Researcher: A lone histidine stands out among the charged and nonpolar side chains of this site. The target is a RelE family toxin from an Enterobacterales type II toxin-antitoxin system, and the binder is a 79-residue minibinder.

Target: MLNTIVTTPRFERKIDLLDNRLSHLFIEKLKKLETDNLSSIFEQSEKLNGFSETHLWITRISNDYRLIFRIADKNEIELIDIVSRHVLSKFGKERK

Starting binder: SEEEEEERIERLFEIVERKDEEGLREYADEFDKMGSDELFEIRMILFDLAEELYAKGEYELQRIVEDLEEDVKRRVRSR

Folding the sequences together gives this model.
């Protein structure tokens, strides 16, 4: 594993809402985040602009869902949220 | 159809943007038209929406959205 994955209590509660299919897709993405180098991760991700933090990124889990994560120092990836593209479109634009 | 699903989601956001509390309560009528996959998706959206409304200080809208999520939860369990 190249990267240490960390979560929050809020993120863990979000995981509990996932159905089996989305849980499986999340686990597949998690394995890639643990094993891929950062260059590969960034190639499959978009930077989340408009926040004060410069380390927030978005990657796809499925057609409708995105994983928000941040890069901390020395190969630590903090999982922030799993959001619907609909919610991200409405509230992400508002914050910009 | 997918178009109908997208339109239902867009109407939910429009109701919330207008702060239409009665329209939001009436949105529960849409759940009768939704299959299991739609109900799962709308539940995820309602969860996120309640958190965003709380962050904005819209507590009455937040409570209504929480009641809607609970309604969806009951419908999923009944199937």
């Amino acid at each position: 594993m190249l990267n240490t994955i960390v979560t929050t209590p809020r993120f863990e509660r979000k995981i509990d809402l996932l159905d089996n299919r989305l849980s499986h897709l999340f686990i597949e993405k998690l394995k890639k985040l643990e094993t891929d180098n950062l260059s590969s991760i960034f190639e499959q991700s978009e930077k989340l602009n408009g926040f004060s933090e410069t380390h927030l990124w978005i990657t796809r889990i499925s057609n409708d869902y995105r994983l928000i994560f941040r890069i901390a120092d020395k190969n630590e990836i903090e999982l922030i949220d799993i959001v619907s593209r609909h919610v991200l479109s409405k509230f992400g634009k508002e914050r910009k | 159809s997918e178009e109908e699903e997208e339109e239902r989601i867009e109407r939910l956001f429009e109701i919330v943007e207008r702060k239409d509390e009665e329209g939001l309560r009436e949105y529960a009528d849409e759940f009768d038209k939704m299959g299991s996959d739609e109900l799962f998706e709308i539940r995820m959206i309602l969860f996120d929406l309640a958190e965003e409304l709380y962050a904005k200080g819209e507590y009455e809208l937040q409570r209504i959205v929480e009641d809607l999520e609970e309604d969806v939860k009951r419908r999923v369990r009944s199937r």

How do they meet?

Modeller: All structures and binding effects here are predictions, with nothing measured. The binder's first helix covers that histidine, target H86, while its third runs across target K14, L17, Y65 and V87. Each design alters the best one so far, the template.

Researcher: What happens with E41->N, I45->H and D48->V?

Modeller: The modelled interface deteriorates sharply, leaving no reliable placement. In the template, binder I45 rests on target V87, D48 forms a salt bridge with target K14, and E41 faces the similarly charged target D64. Losing nonpolar contact or charge pairing could be responsible.

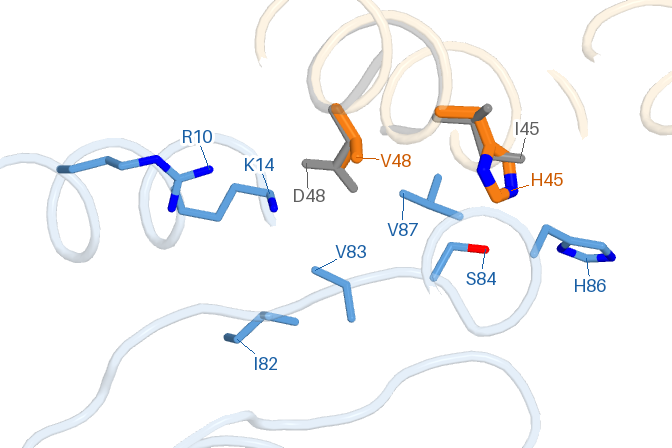
D48->V and I45->H overlaid on the earlier pose near target K14, H86 and V87, with old side chains gray, new ones orange and target residues blue. In every panel, a dashed line is a polar contact in that particular model; a bond that most other predictions lack is treated as absent in the text.

Researcher: And F40->E with F47->W?

Modeller: This is predicted to diminish binding. Binder F40 lies against target L18, D19 and L22, whereas glutamate leaves the leucines and brings negative charge beside D19, a plausible penalty. Binder W47 retains the contacts with target K14 and L17.

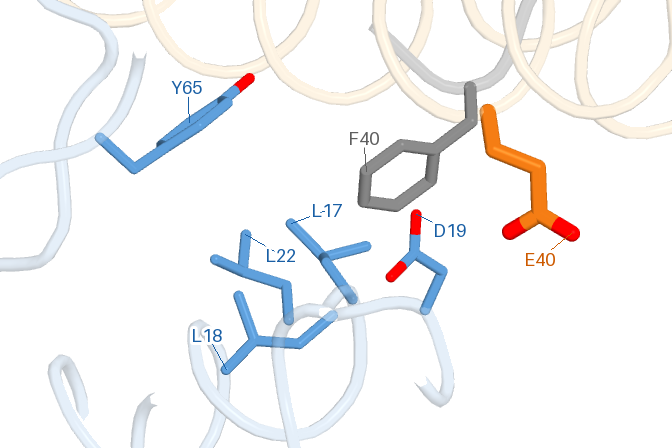
F40->E beside target L18, D19 and L22.

Researcher: What about E41->L and E51->D?

Modeller: The modelled interaction gets much stronger, and this becomes the template. Binder L41 nestles against target Y65 and H86, replacing an acid near target D64. The shorter D51 keeps the salt bridge to target R10. Trading repulsion for nonpolar contact is a likely explanation, though neither change appears alone.

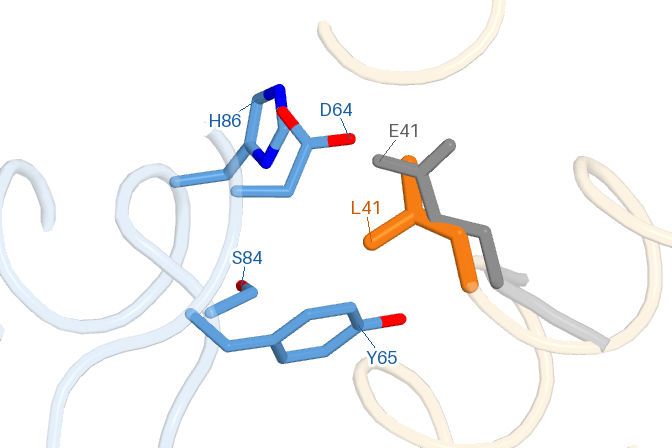
E41->L near target D64, Y65 and H86.

Researcher: How do I45->E and K56->E fare?

Modeller: The design is predicted to bind far more weakly, and its position becomes uncertain. Template I45 sits against target H86 and V87, where burying a charge would probably be costly. Binder K56 only grazes target F91.

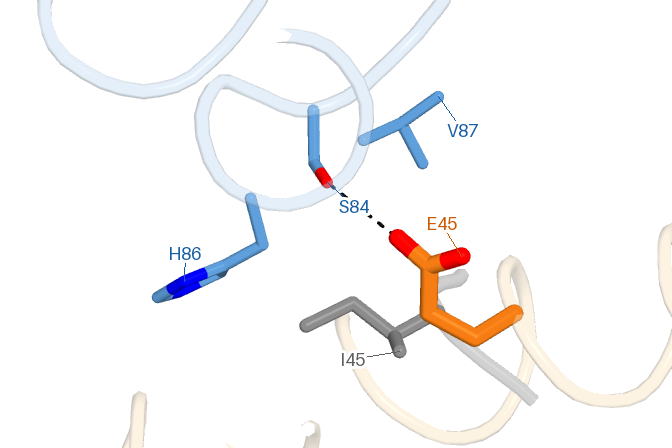
I45->E beside target S84, H86 and V87.

Researcher: Take I9->L, F13->M and D37->E.

Modeller: The modelled interface deteriorates greatly, with no dependable pose. Binder I9 and F13 both lean on target H86, F13 also reaches target K90, and D37 lies near target D19. The replacements at 9 and 13 remain hydrophobic, so shape may matter.

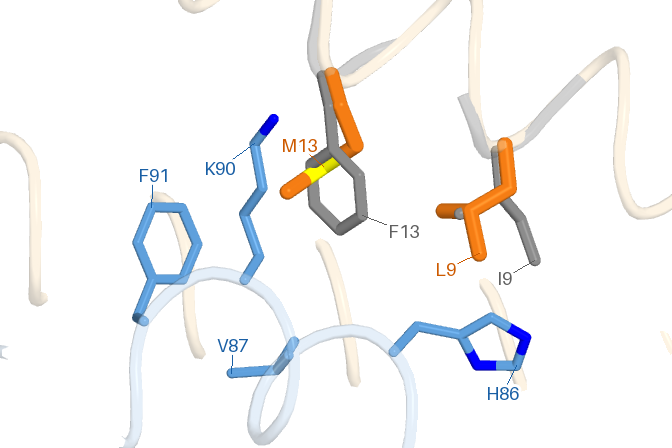
F13->M and I9->L overlaid on the earlier pose by target H86 and K90.

Researcher: What does D37->Q do alone?

Modeller: Predicted binding is essentially unchanged, so the template stays. Glutamine removes the negative charge near target D19 and just brushes target R21, suggesting that this repulsion costs little.

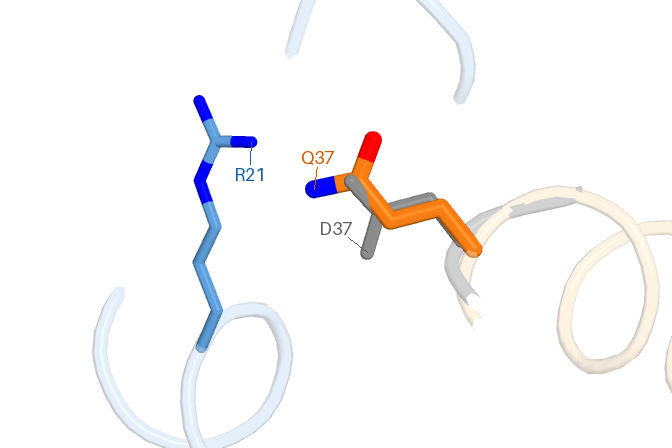
D37->Q near target R21.

Researcher: And E6->N, F13->W and I45->Q?

Modeller: The modelled interaction gets much weaker, and no trustworthy arrangement emerges. Template E6 pairs with target R85 and hydrogen-bonds to target H86. The design removes that charge, enlarges the ring at 13 and makes 45 polar, disturbing several neighbours of the histidine at once.

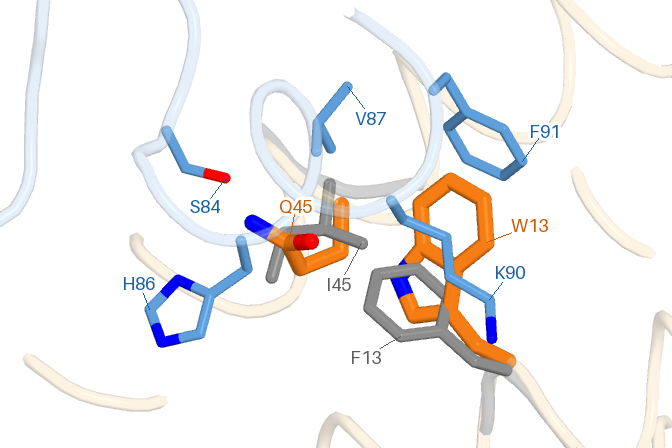
F13->W and I45->Q overlaid on the earlier pose around target H86, V87 and K90.

Researcher: What follows from F13->N with F40->Q?

Modeller: The pair is predicted to diminish binding. Binder N13 lets go of target H86 and K90, and the salt bridges from binder E6 and E17 disappear. Binder Q40 hydrogen-bonds to the target backbone at L17 and D19, apparently too little to compensate.

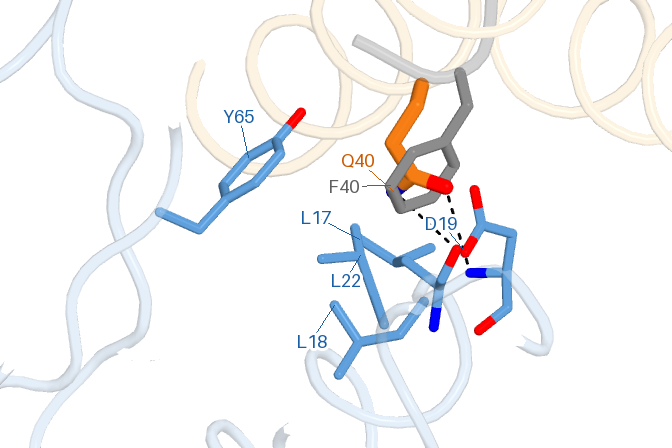
F40->Q beside target L17, D19, L22 and Y65.

Researcher: How about M44->K and D51->E?

Modeller: Here the modelled interface deteriorates severely, and the binder cannot be placed with confidence. Template M44 fits among target K14, L17, L18 and Y65, so lysine would put charge in a largely nonpolar hollow beside another lysine. The other change restores the starting glutamate opposite target R10.

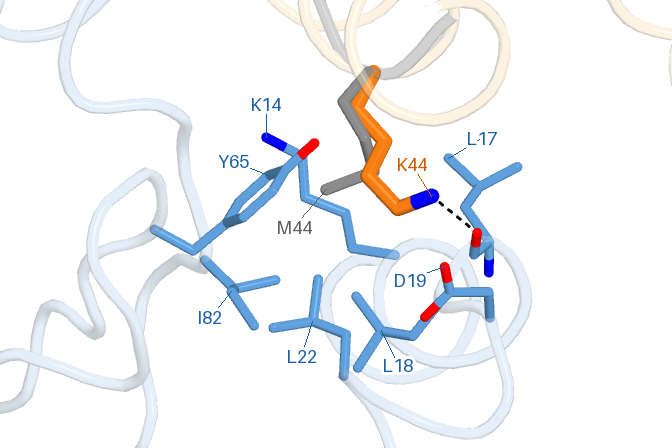
M44->K among target K14, L17, L18 and Y65.

Researcher: Consider F13->Y, L41->R and L49->A.

Modeller: That design is predicted to bind much more weakly. Binder Y13 keeps target H86 but loses K90, R41 scarcely reaches target Y65, and A49 gives up target F91. Binder I45 also leaves target H86 and V87, so the cost may be widespread loss of packing.

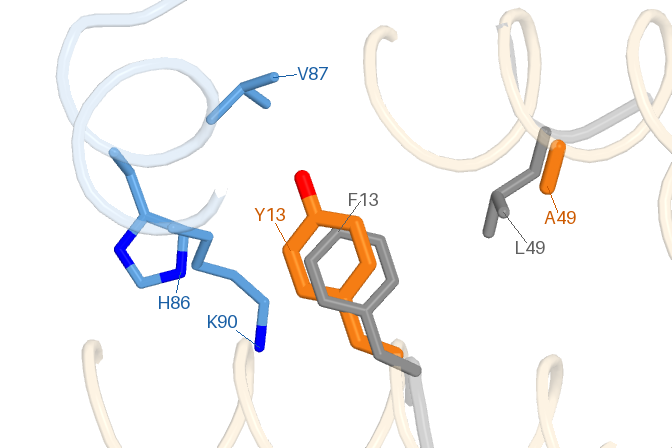
F13->Y and L49->A near target H86, V87 and K90, with the old binder overlaid on the new pose.

Researcher: What of E6->Y and E52->L?

Modeller: The modelled interaction weakens greatly. Binder Y6 holds neither target R85 nor H86, and L52 still touches target F91 but forfeits the salt bridge to R95. Both acids plausibly help by matching this basic surface.

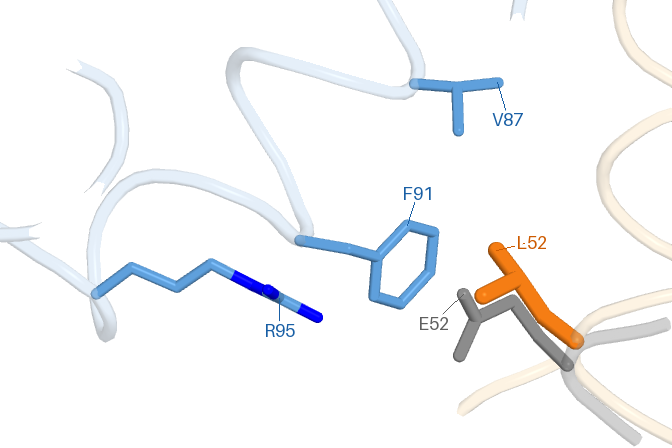
E52->L near target V87, F91 and R95.

Researcher: And E5->K by itself?

Modeller: It is predicted to boost binding and joins the template. Binder E5 has no lasting contact, whereas lysine forms a salt bridge with target D64, and binder E2 now pairs with target R85. These gains seem to outweigh the new repulsions, including K5's with R85.

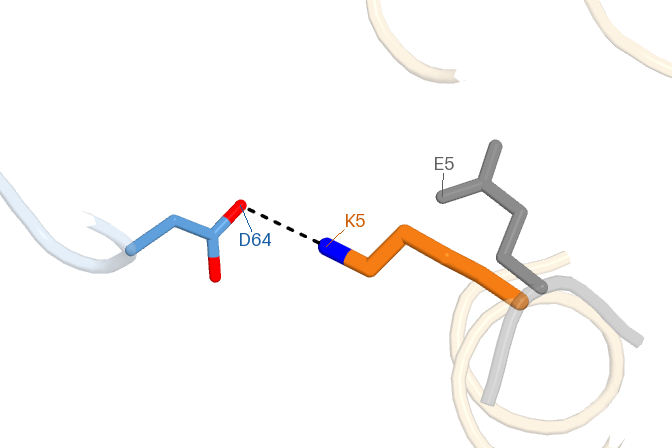
E5->K beside target D64.

Researcher: How do E6->D, D37->E and D51->E compare?

Modeller: The modelled interface holds about level, and the template stands. Binder D6 preserves the bonds to target R85 and H86, E51 still pairs with target R10, and E37 loses contact with target D19 and R21. Either acid length appears acceptable at 6 and 51.

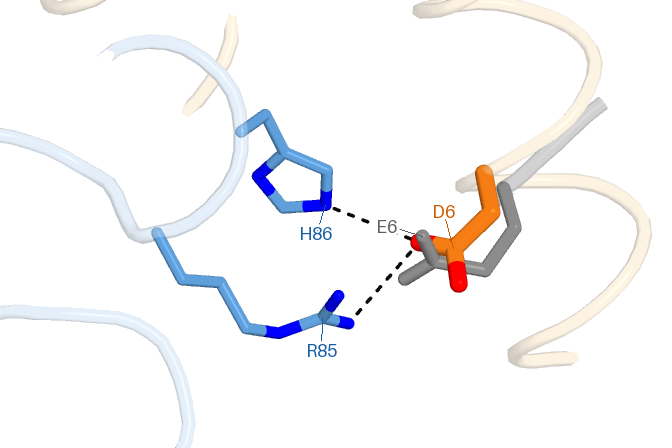
E6->D beside target R85 and H86.

Researcher: What about E6->Q alone?

Modeller: The modelled interaction gets weaker. Glutamine is about glutamate's size but neutral, and the salt bridge to target R85 and hydrogen bond to H86 fade to glancing contact. That points to charge as what position 6 supplies.

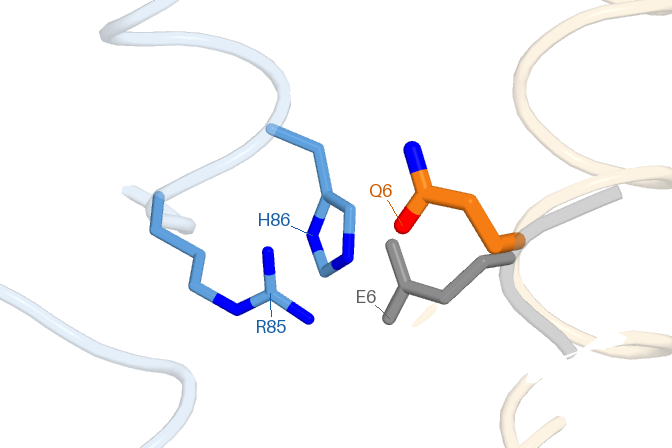
E6->Q beside target R85 and H86.

Researcher: And S36->T, F47->Y and K56->A?

Modeller: The modelled interface improves, and all three carry forward. Binder Y47 meets target K14 and L17 as phenylalanine does, while T36 and A56 make no stable contact, so these contacts do not explain the gain. Elsewhere, binder L41 gains a backbone hydrogen bond to target Y65, R43 reaches target L17 and M44 reaches target I82, though F40 and L41 shed some packing.

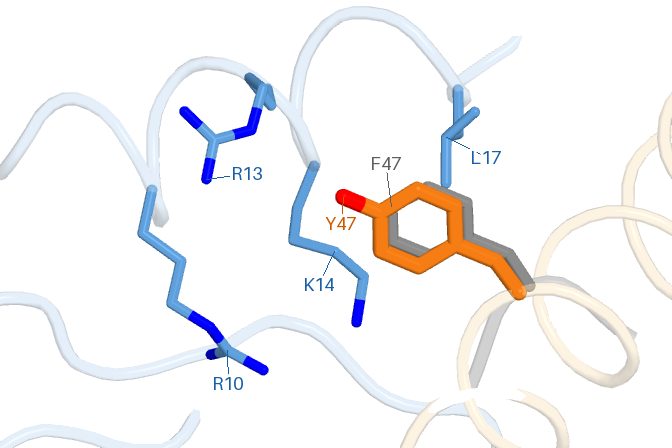
F47->Y near target R13, K14 and L17.

Researcher: What does E17->D do?

Modeller: Predicted binding hardly shifts, and the template keeps glutamate. Either acid forms a salt bridge with target K90.

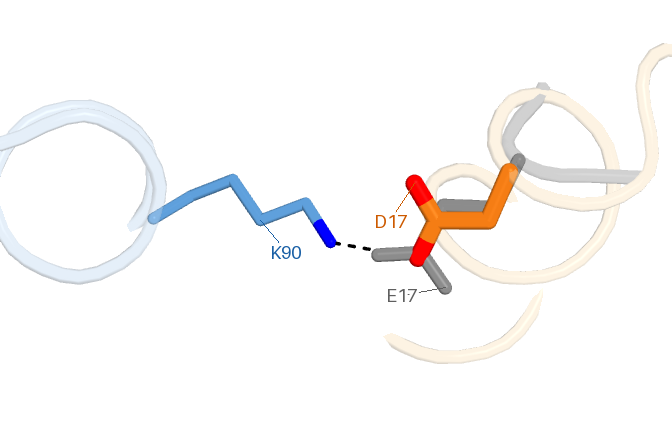
E17->D beside target K90.

Researcher: Which design comes out best overall?

Modeller: The one carrying E5->K, S36->T, E41->L, F47->Y, E51->D and K56->A. It is predicted to bind far more tightly than the start, with a confidently modelled interface.

Final binder: SEEEKEERIERLFEIVERKDEEGLREYADEFDKMGTDELFLIRMILYDLADELYAAGEYELQRIVEDLEEDVKRRVRSR

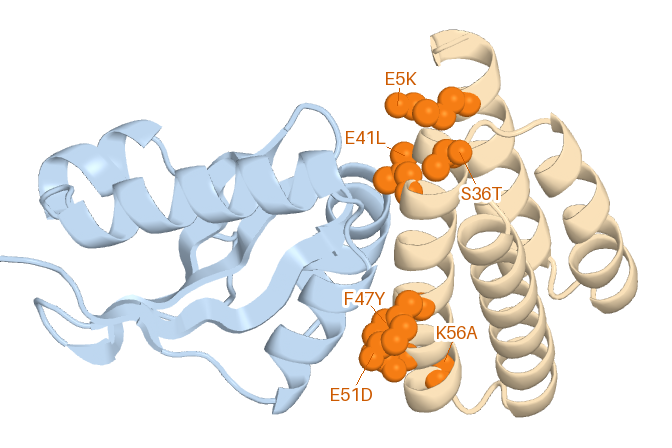
The whole final complex, target pale blue and binder pale orange, with side chains that differ from the start as orange spheres.

Researcher: So what does this target want from a binder?

Modeller: The predictions favor a nonpolar centre bordered by matching charges. Binder I9, F13 and I45 surround target H86, with L41 against target Y65, M44 and aromatics at 40 and 47 along the target's K14 to L18 stretch, and L49 on target F91. Acids at binder 6, 17, 48, 51 and 52 meet target R85, K90, K14, R10 and R95 respectively, and lysine at 5 suits target D64.

They argue against neutralizing position 6, adding charge at 40, 41, 44 or 45, and replacing F13. Only the charge preferences at 5 and 6 rest on isolated changes, so the rest is more tentative.